# Shaping a minibinder against TsaE

The starting design is a helical minibinder of 94 residues, set against the tRNA threonylcarbamoyladenosine biosynthesis protein TsaE from the Patescibacteria group.

Target: MKSLEITTSSAKETQKFACLFAKELLKSSLNRKGAFVVALEGNLGGGKTTFAQGFARGLGVREKVLSPTFVILKSFKLHSPAGGSCFKKLVHIDAYRLKSARELRSLGWQDILKDKDTIVLVEWADRVQRALPPAYIRISFEFLNEHERRIIIEHAH

Starting design: MTEEVRKLVNEFYEAVKEFVKKVKESKGGDVEEKIKELKEELRKIAEKYNAPSAGFFVALFYAALFASGKSPETIAEKAESLLENVIRMFLRSQ

Computed backbone of the complex, before any changes:
Amino acid sequence: MKSLEITTSSAKETQKFACLFAKELLKSSLNRKGAFVVALEGNLGGGKTTFAQGFARGLGVREKVLSPTFVILKSFKLHSPAGGSCFKKLVHIDAYRLKSARELRSLGWQDILKDKDTIVLVEWADRVQRALPPAYIRISFEFLNEHERRIIIEHAH
Amino acid sequence: MTEEVRKLVNEFYEAVKEFVKKVKESKGGDVEEKIKELKEELRKIAEKYNAPSAGFFVALFYAALFASGKSPETIAEKAESLLENVIRMFLRSQ
């Protein structure tokens, strides 16, 4: 499987990459049957939350985005300037505290996955791997040193 | 691979080759603007061939190319290999 690898030298660079990617994703015509799922993986300190903040800002979320570790799931409305096929909602999930896919299902996961207007961002996605759809984007984060992070993007299916 | 997908891929490669040539000729004075122009060209190619699934890969390529280097020389050096990886991901998704 081919993947794309980049290295960032600061949290600001990671946020900028995430923000640019999100903005361009909104402008794209995508062939979707359900929600667009982005799964974030990697150890603590690898940049997952930093990426999530930049990504949400690029989608047009004005609220400060924090990992929803205790509430598990938080939804944000998106105000797309283009309209049309653009996404209308971001669902941010932190699976750190989940013990099974069953718990995720009780939060309405299946309905979320069917909604073509939704982008889903899942932190700690390896903990709910069996609940992920057949096709999704996997982004892995590696801590290299105090300033550098490696980001690996894969199209999983 | 369909004929239309093959034509899309060929046009992507040609667009990136022209981008690399322009960056080298300009010695990088406006590389960020050239990256933006390339992104718009790739998006138009995807639309021309009715390939909405390519939109994700254009977005990924753009963001990765923008993040790939501090100098026009580095960006030009990495552009073709980044595109090749993105194209392989796109073709596999078909």
């Amino acid at each position: 499987m081919k993947s794309l690898e980049i290295t960032t030298s600061s949290a600001k660079e990671t946020q900028k990459f995430a923000c640019l990617f999100a903005k361009e994703l909104l402008k794209s015509s995508l062939n979707r049957k359900g929600a667009f799922v982005v799964a974030l993986e990697g150890n603590l300190g690898g940049g997952k939350t930093t990426f999530a903040q930049g990504f949400a800002r690029g989608l047009g979320v004005r609220e400060k985005v924090l990992s929803p570790t205790f509430v598990i799931l938080k939804s944000f409305k998106l105000h797309s300037p283009a309209g049309g096929s653009c996404f209308k909602k971001l669902v941010h999930i932190d699976a750190y505290r989940l013990k099974s896919a069953r718990e995720l299902r009780s939060l309405g996961w299946q309905d979320i996955l069917k909604d073509k207007d939704t982008i889903v961002l899942v932190e700690w996605a390896d903990r709910v791997q069996r609940a992920l759809p057949p096709a999704y984007i996997r982004i892995s984060f590696e801590f290299l040193n105090e300033h550098e992070r490696r980001i690996i993007i894969e199209h999983a299916h | 691979m369909t004929e239309e997908v093959r034509k899309l891929v060929n046009e992507f490669y040609e667009a990136v080759k022209e981008f690399v040539k322009k960056v080298k000729e300009s010695k990088g004075g406006d590389v960020e603007e050239k990256i933006k122009e390339l992104k718009e060209e790739l998006r138009k190619i995807a639309e021309k061939y009715n390939a909405p699934s390519a939109g994700f890969f254009v977005a990924l390529f753009y963001a990765a190319l923008f993040a790939s280097g501090k100098s026009p020389e580095t960006i030009a050096e990495k552009a073709e290999s980044l595109l090749e990886n993105v194209i392989r991901m796109f073709l596999r998704s078909q």

The binder's helix 3 lies along target F17, L20 and F21, helix 4 meets the target strand carrying L4, and helix 2 forms salt bridges to target E24. All structures and effects on binding described here come from calculation, with no experiment behind them.

Each variant is compared with the reference, the best design up to that point. Mutations are always in the binder.

## 1. F56→L and R92→P

F56 rests against target F21, F36, I137 and H155, while R92 grazes target H157. What do leucine and proline do here?

Predicted binding is essentially unchanged, so the starting design remains the reference. L56 keeps all but H155, and P92 has no stable contact. An aromatic ring seems dispensable at 56.

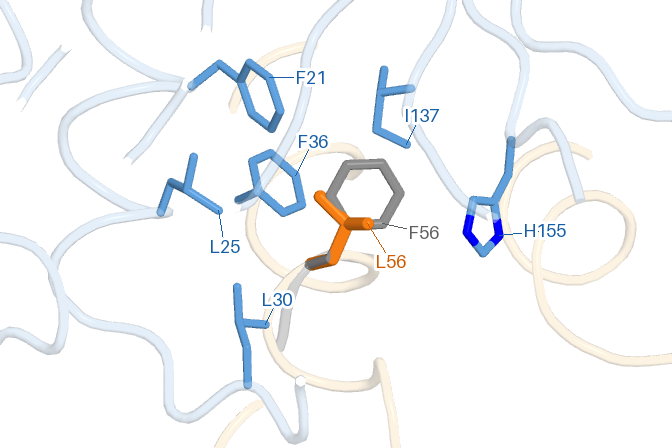
F56→L near target F21, F36 and I137, with the old side chain gray, the new one orange and target residues blue. These views use one predicted model apiece and draw its polar contacts as dashes; the text counts only contacts that most of the models share.

## 2. S53→N and L82→Y

S53 brushes target S29, and L82 leans on target L4. How do larger side chains fare?

The calculation strongly favors this variant, which becomes the reference. Y82 spans target L4 and I6, while N53 only skims target S29 and N31. The ring's wider coverage of the hydrophobic strand is a plausible cause, though the mutations arrive together.

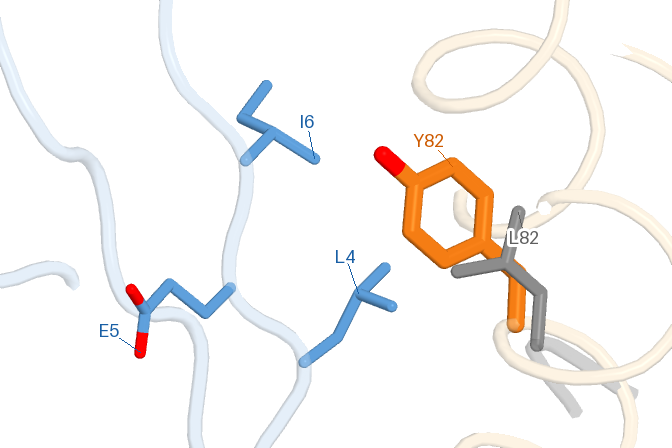
L82→Y beside target L4, E5 and I6.

## 3. K39→R and R43→W

Both old residues form salt bridges with target E24 and lie near target K27. What follows from arginine and tryptophan?

The variant ranks about level and is not adopted. R39 keeps its salt bridge, while W43 hydrogen-bonds to E24 and lies against target K27 and S28. These contacts may offset the lost charge pair.

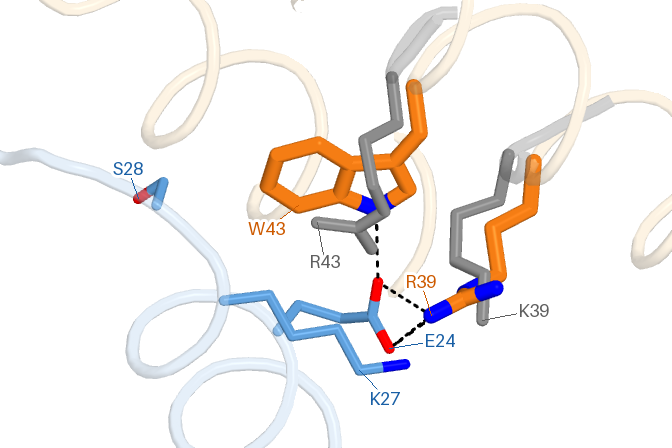
K39→R and R43→W by target E24, K27 and S28.

## 4. R43→F, P52→S, F66→Y and M89→A

On the target, R43 pairs with E24, P52 touches S29 through N31, F66 meets K16 and L20, and M89 covers K2, S3, I153 and E154. How does this combination rank?

It ranks far worse. F43 cannot form the salt bridge, S52 is left with a hydrogen bond to target N31, and A89 loses hold, although Y66 keeps its partners. The losses probably add up.

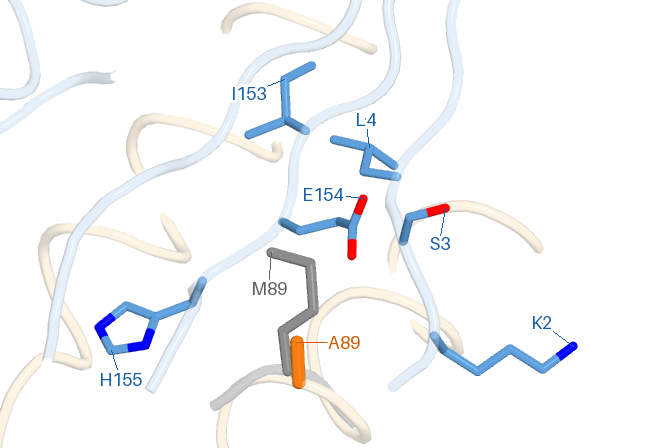
M89→A opposite target K2, S3, I153 and E154.

## 5. V5→T, E73→K, E80→L and Y82→L

Of these residues, only Y82 steadily touches the target, at L4 and I6. What happens when all four change?

Predicted binding is weaker. L82 scarcely reaches L4, and the other positions still make no stable contact. This supports a role for the tyrosine, though indirect effects of the other mutations remain possible.

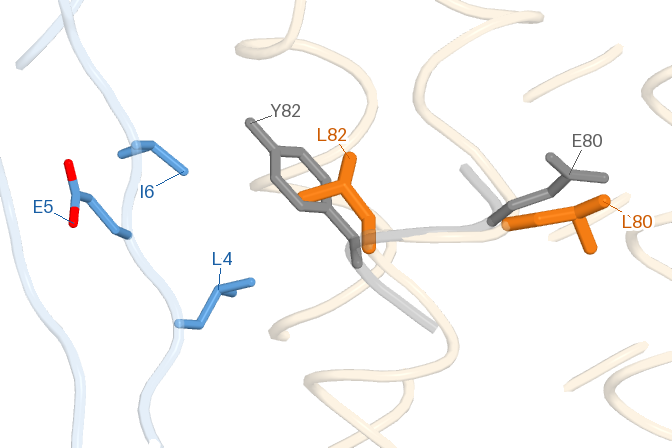
Y82→L and E80→L, with target L4, E5 and I6.

## 6. F56→W and N85→Q

F56 now sits among target F21, L25, F36 and I137, and N85 lightly touches target S3 and L4. What does enlarging both do?

The variant ranks better and takes over as the reference. W56 trades L25 for target L30 and H155. Q85 lies against target M1 and L4 and hydrogen-bonds to the backbone of target E5, which its extra length may bring within reach. Either mutation could supply the gain.

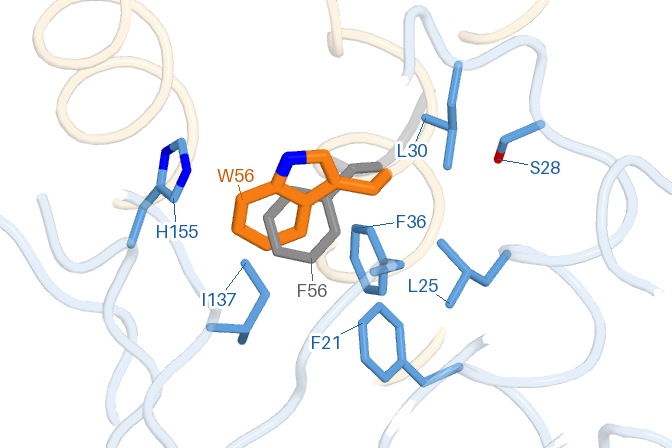
F56→W among target F21, L30, F36, I137 and H155.

## 7. K39→Q, A63→L, A67→G and M89→E

K39 pairs with target E24, A63 nestles against target F17, L20 and F21, A67 touches F17, and M89 reaches from target K2 to E154. How does the interface respond?

This set is heavily disfavored by the calculation, and no reliable binding arrangement emerges. Crowding at 63 and a helix-loosening glycine at 67 are possible causes, as are the charge changes.

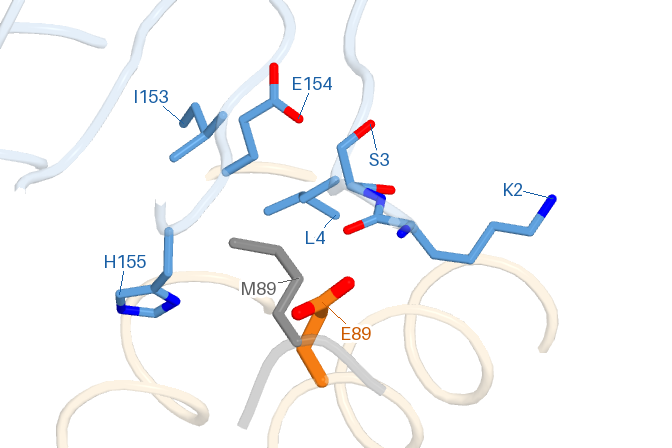
M89→E, shown with target S3, L4, I153 and E154.

## 8. G55→N, A59→H, R88→L and M89→E

G55 makes a backbone hydrogen bond to target S28, A59 meets target F21 and E24, R88 grazes target M1, and M89 contacts target L4, I153 and their neighbors. What is the net effect?

Predicted binding is much weaker. N55, H59 and E89 hydrogen-bond to target S29, E24 and H155 respectively, while L88 has no lasting partner. The new bonds apparently cannot replace the hydrophobic contacts lost at 59 and 89.

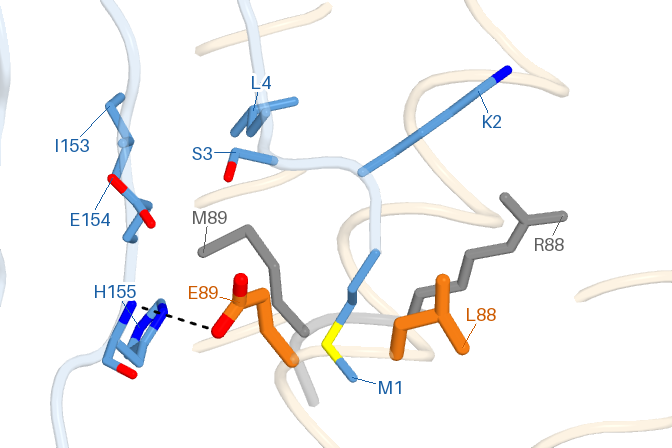
M89→E and R88→L, with target M1, K2, I153 and H155.

## 9. L60→M, Y62→H, Y82→I and R92→D

L60 sits among target L4, F17, F21 and I153. Y62 touches target E24, Y82 covers target L4 and I6, and R92 lies near the like-charged target K2. Where does this variant land?

It ranks far below the reference. D92 gains a salt bridge to K2 and H62 a hydrogen bond to E24, but M60 and I82 make only glancing contact. Looser hydrophobic packing likely outweighs the polar gains.

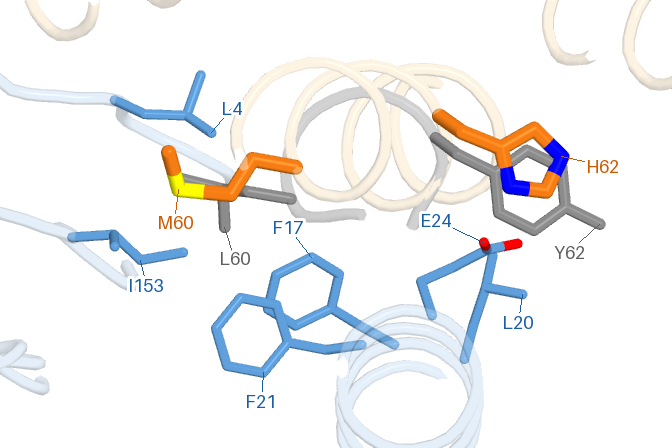
L60→M and Y62→H near target L4, F21, E24 and I153.

## 10. L60→R and A63→R

Both old residues contact target F17 and F21. What does arginine do at these positions?

The calculation strongly disfavors it. The binder settles in a different placement, with neither arginine holding onto the target. Burying long, charged side chains against this greasy surface is probably too costly.

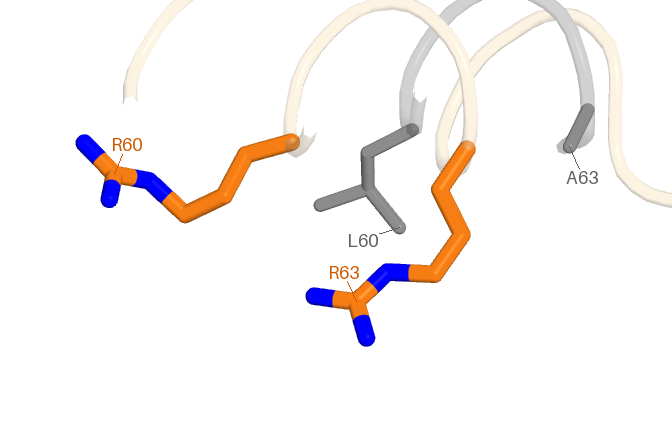
L60→R and A63→R, with the two binders superimposed.

## 11. W56→N and A63→N

W56 contacts target F21, L30, F36, I137 and H155, and A63 faces target F17, L20 and F21. How does a pair of asparagines fare?

Much weaker binding is predicted, and the binder's placement becomes uncertain. Amides need hydrogen-bond partners, which these largely hydrophobic surroundings are unlikely to offer.

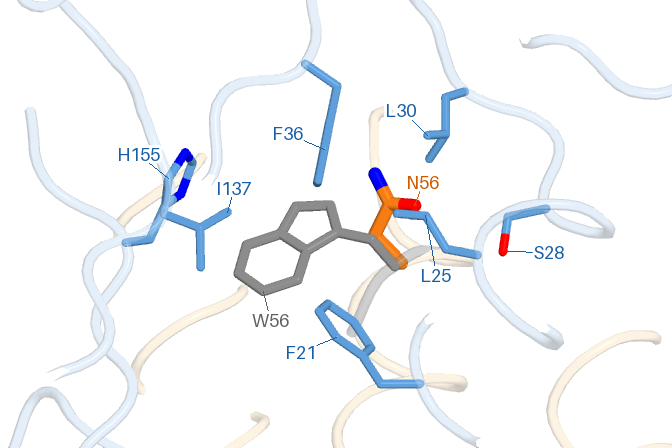
W56→N overlaid on the reference complex, near target F21, F36 and I137.

## 12. L60→N and A64→Y

L60 is surrounded by target L4, F17, F21 and I153, while A64 just brushes target L4, I6 and F17. What comes of an amide and a large ring?

The variant ranks far worse, with no dependable model of the complex. N60 may bury a polar group, and Y64 may lack room, but their effects cannot be separated.

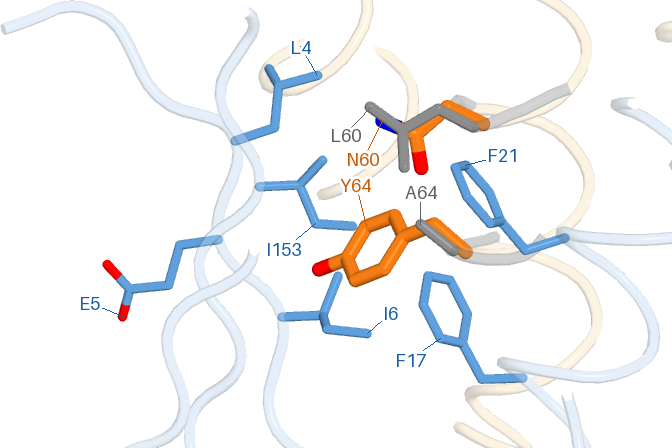
L60→N and A64→Y, with target L4, I6, F17 and F21.

## 13. A59→G and F66→L

A59 touches target F21 and E24, and F66 lies on target K16 and L20. What does shrinking both do?

The calculation shows no clear preference, and the reference stands. G59 only skims E24, while L66 keeps L20 and makes a backbone hydrogen bond to K16. A new salt bridge from binder E32 to target K16 may help compensate.

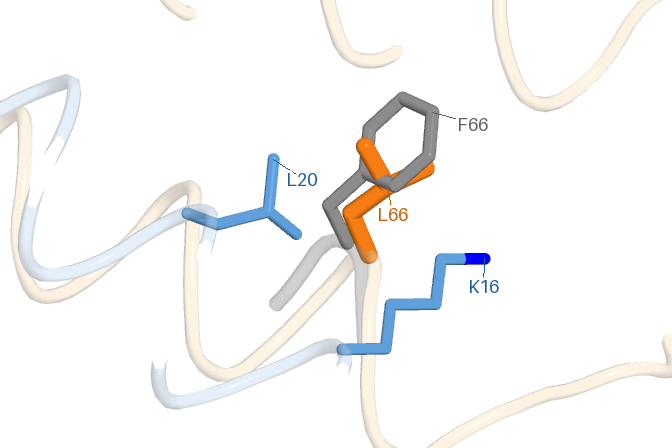
F66→L beside target K16 and L20.

## 14. F57→L and A59→Y

F57 is at the fringe of target H155, and A59 faces target F21 and E24. How does moving the aromatic bulk from 57 to 59 rank?

It ranks much worse. L57 has no stable contact. Y59 adds target S28, but binder G55 loses its hydrogen bond there. The ring may wedge the helix away, although that bond also disappears in variants 3 and 13 without a net penalty.

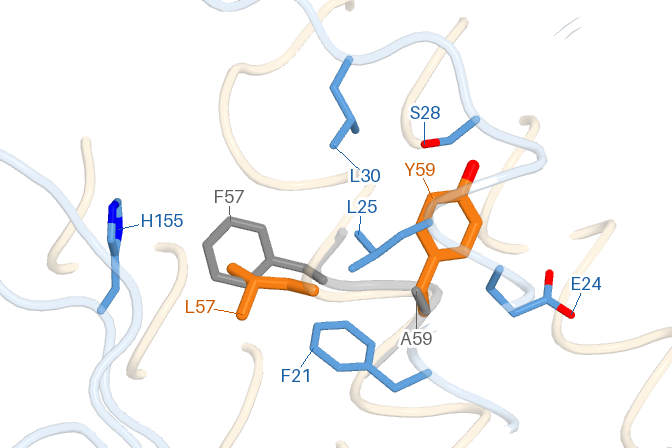
A59→Y and F57→L near target F21, E24, S28 and H155.

## 15. W56→Y and Y62→H

W56 reaches target F21, L30, F36, I137 and H155, and Y62 rests on target E24. What do these ring swaps bring?

The pair is disfavored by the calculation. H62 keeps E24, while Y56 gives up L30 and H155. Smaller size is a doubtful explanation, given leucine in variant 1, and the contacts leave the cause unclear.

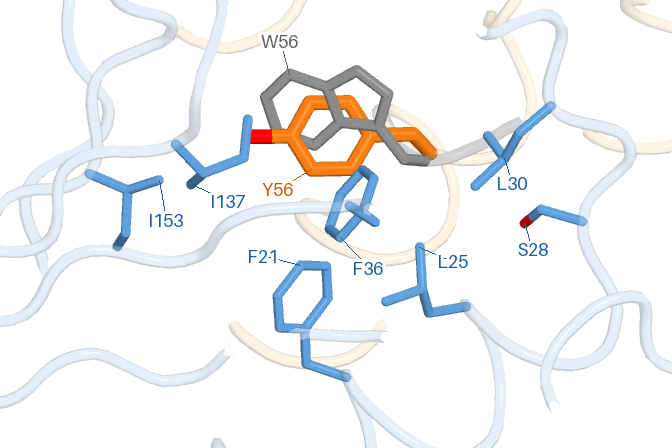
W56→Y among target F21, L30, F36 and I137.

## 16. K39→R and A59→K

K39 forms a salt bridge with target E24, which A59 touches along with target F21. What does more positive charge do here?

Predicted binding weakens. R39 keeps the bridge, but K59 forms none, leaving F21 and lying against target E24, K27 and S28. Since R39 is tolerated in variant 3, lysine's bulk and its nearness to the like-charged K27 are likelier causes.

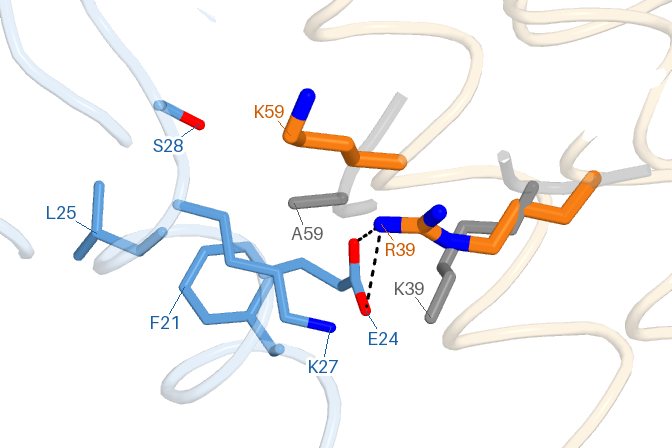
A59→K and K39→R by target F21, E24 and K27.

## 17. W56→T, A67→I, R88→S and M89→L

W56 occupies the patch around target F21 and F36, A67 touches only target F17, R88 grazes target M1, and M89 spans the target strands at L4 and I153. How does this reshaping fare?

Predicted binding is stronger, making this the new reference. On the target, T56 contacts F21, L25, F36 and I137, I67 extends over E13, K16 and F17, and L89 retains S3, I153 and E154. S88 only brushes K2. Isoleucine's wider reach may contribute, but no variant isolates it.

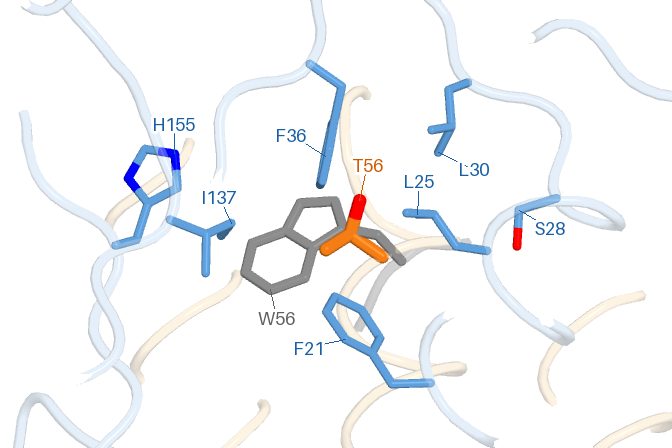
W56→T among target F21, L25, F36 and I137.

## 18. Y62→F and Q85→F

Y62 lies on target L20 and E24, while Q85 touches target L4 and hydrogen-bonds to the backbone of target E5. What do two phenylalanines do?

The variant ranks far worse. F62 keeps its partners, and F85 spreads across target K2, S3, L4, I153 and E154 but cannot make the hydrogen bond. Binder T56, V86 and L89 also lose contacts, suggesting that the ring at 85 disturbs the fit.

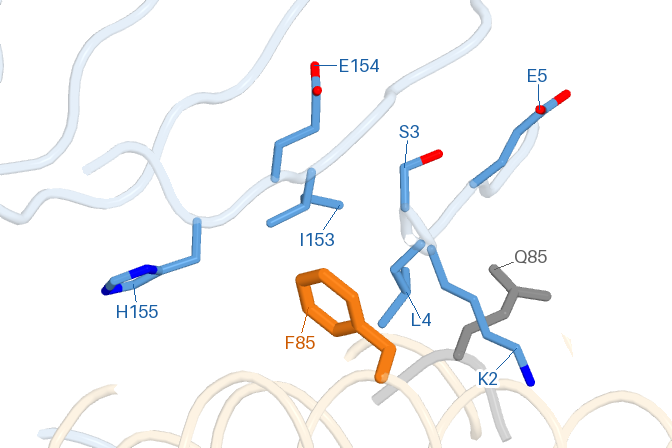
Q85→F beside target L4, E5, I153 and E154.

## What TsaE wants from a binder

Variant 17 is the best overall. It ranks far better than the start and has a confidently predicted interface, carrying S53→N, F56→T, A67→I, L82→Y, N85→Q, R88→S and M89→L.

Final design: MTEEVRKLVNEFYEAVKEFVKKVKESKGGDVEEKIKELKEELRKIAEKYNAPNAGTFVALFYAALFISGKSPETIAEKAESYLEQVISLFLRSQ

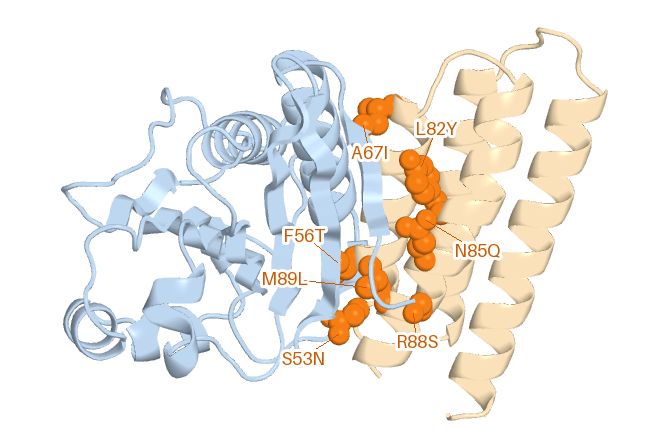
The final complex, with the target pale blue, the binder pale orange and side chains that differ from the start as orange spheres.

The predictions favor a closely fitted hydrophobic center on helix 3, with leucine at 60 against target F21 and I153, small residues at 59, 63 and 64, and isoleucine at 67 over target F17. Position 56 accepts several sizes, provided it offers some nonpolar surface to target F21, F36 and I137.

On helix 4, they favor tyrosine at 82 across target L4 and I6, glutamine at 85 bonding to the target E5 backbone, and leucine or methionine at 89 against target I153. At the rim, the best design keeps a positive side chain at 39 paired with target E24.

The calculation disfavors variants with charged or amide side chains at 60 or 63, bulk at 59 or 64, phenylalanine at 85, or alanine or glutamate at 89. Because every variant combines mutations, these preferences for single positions remain inferences.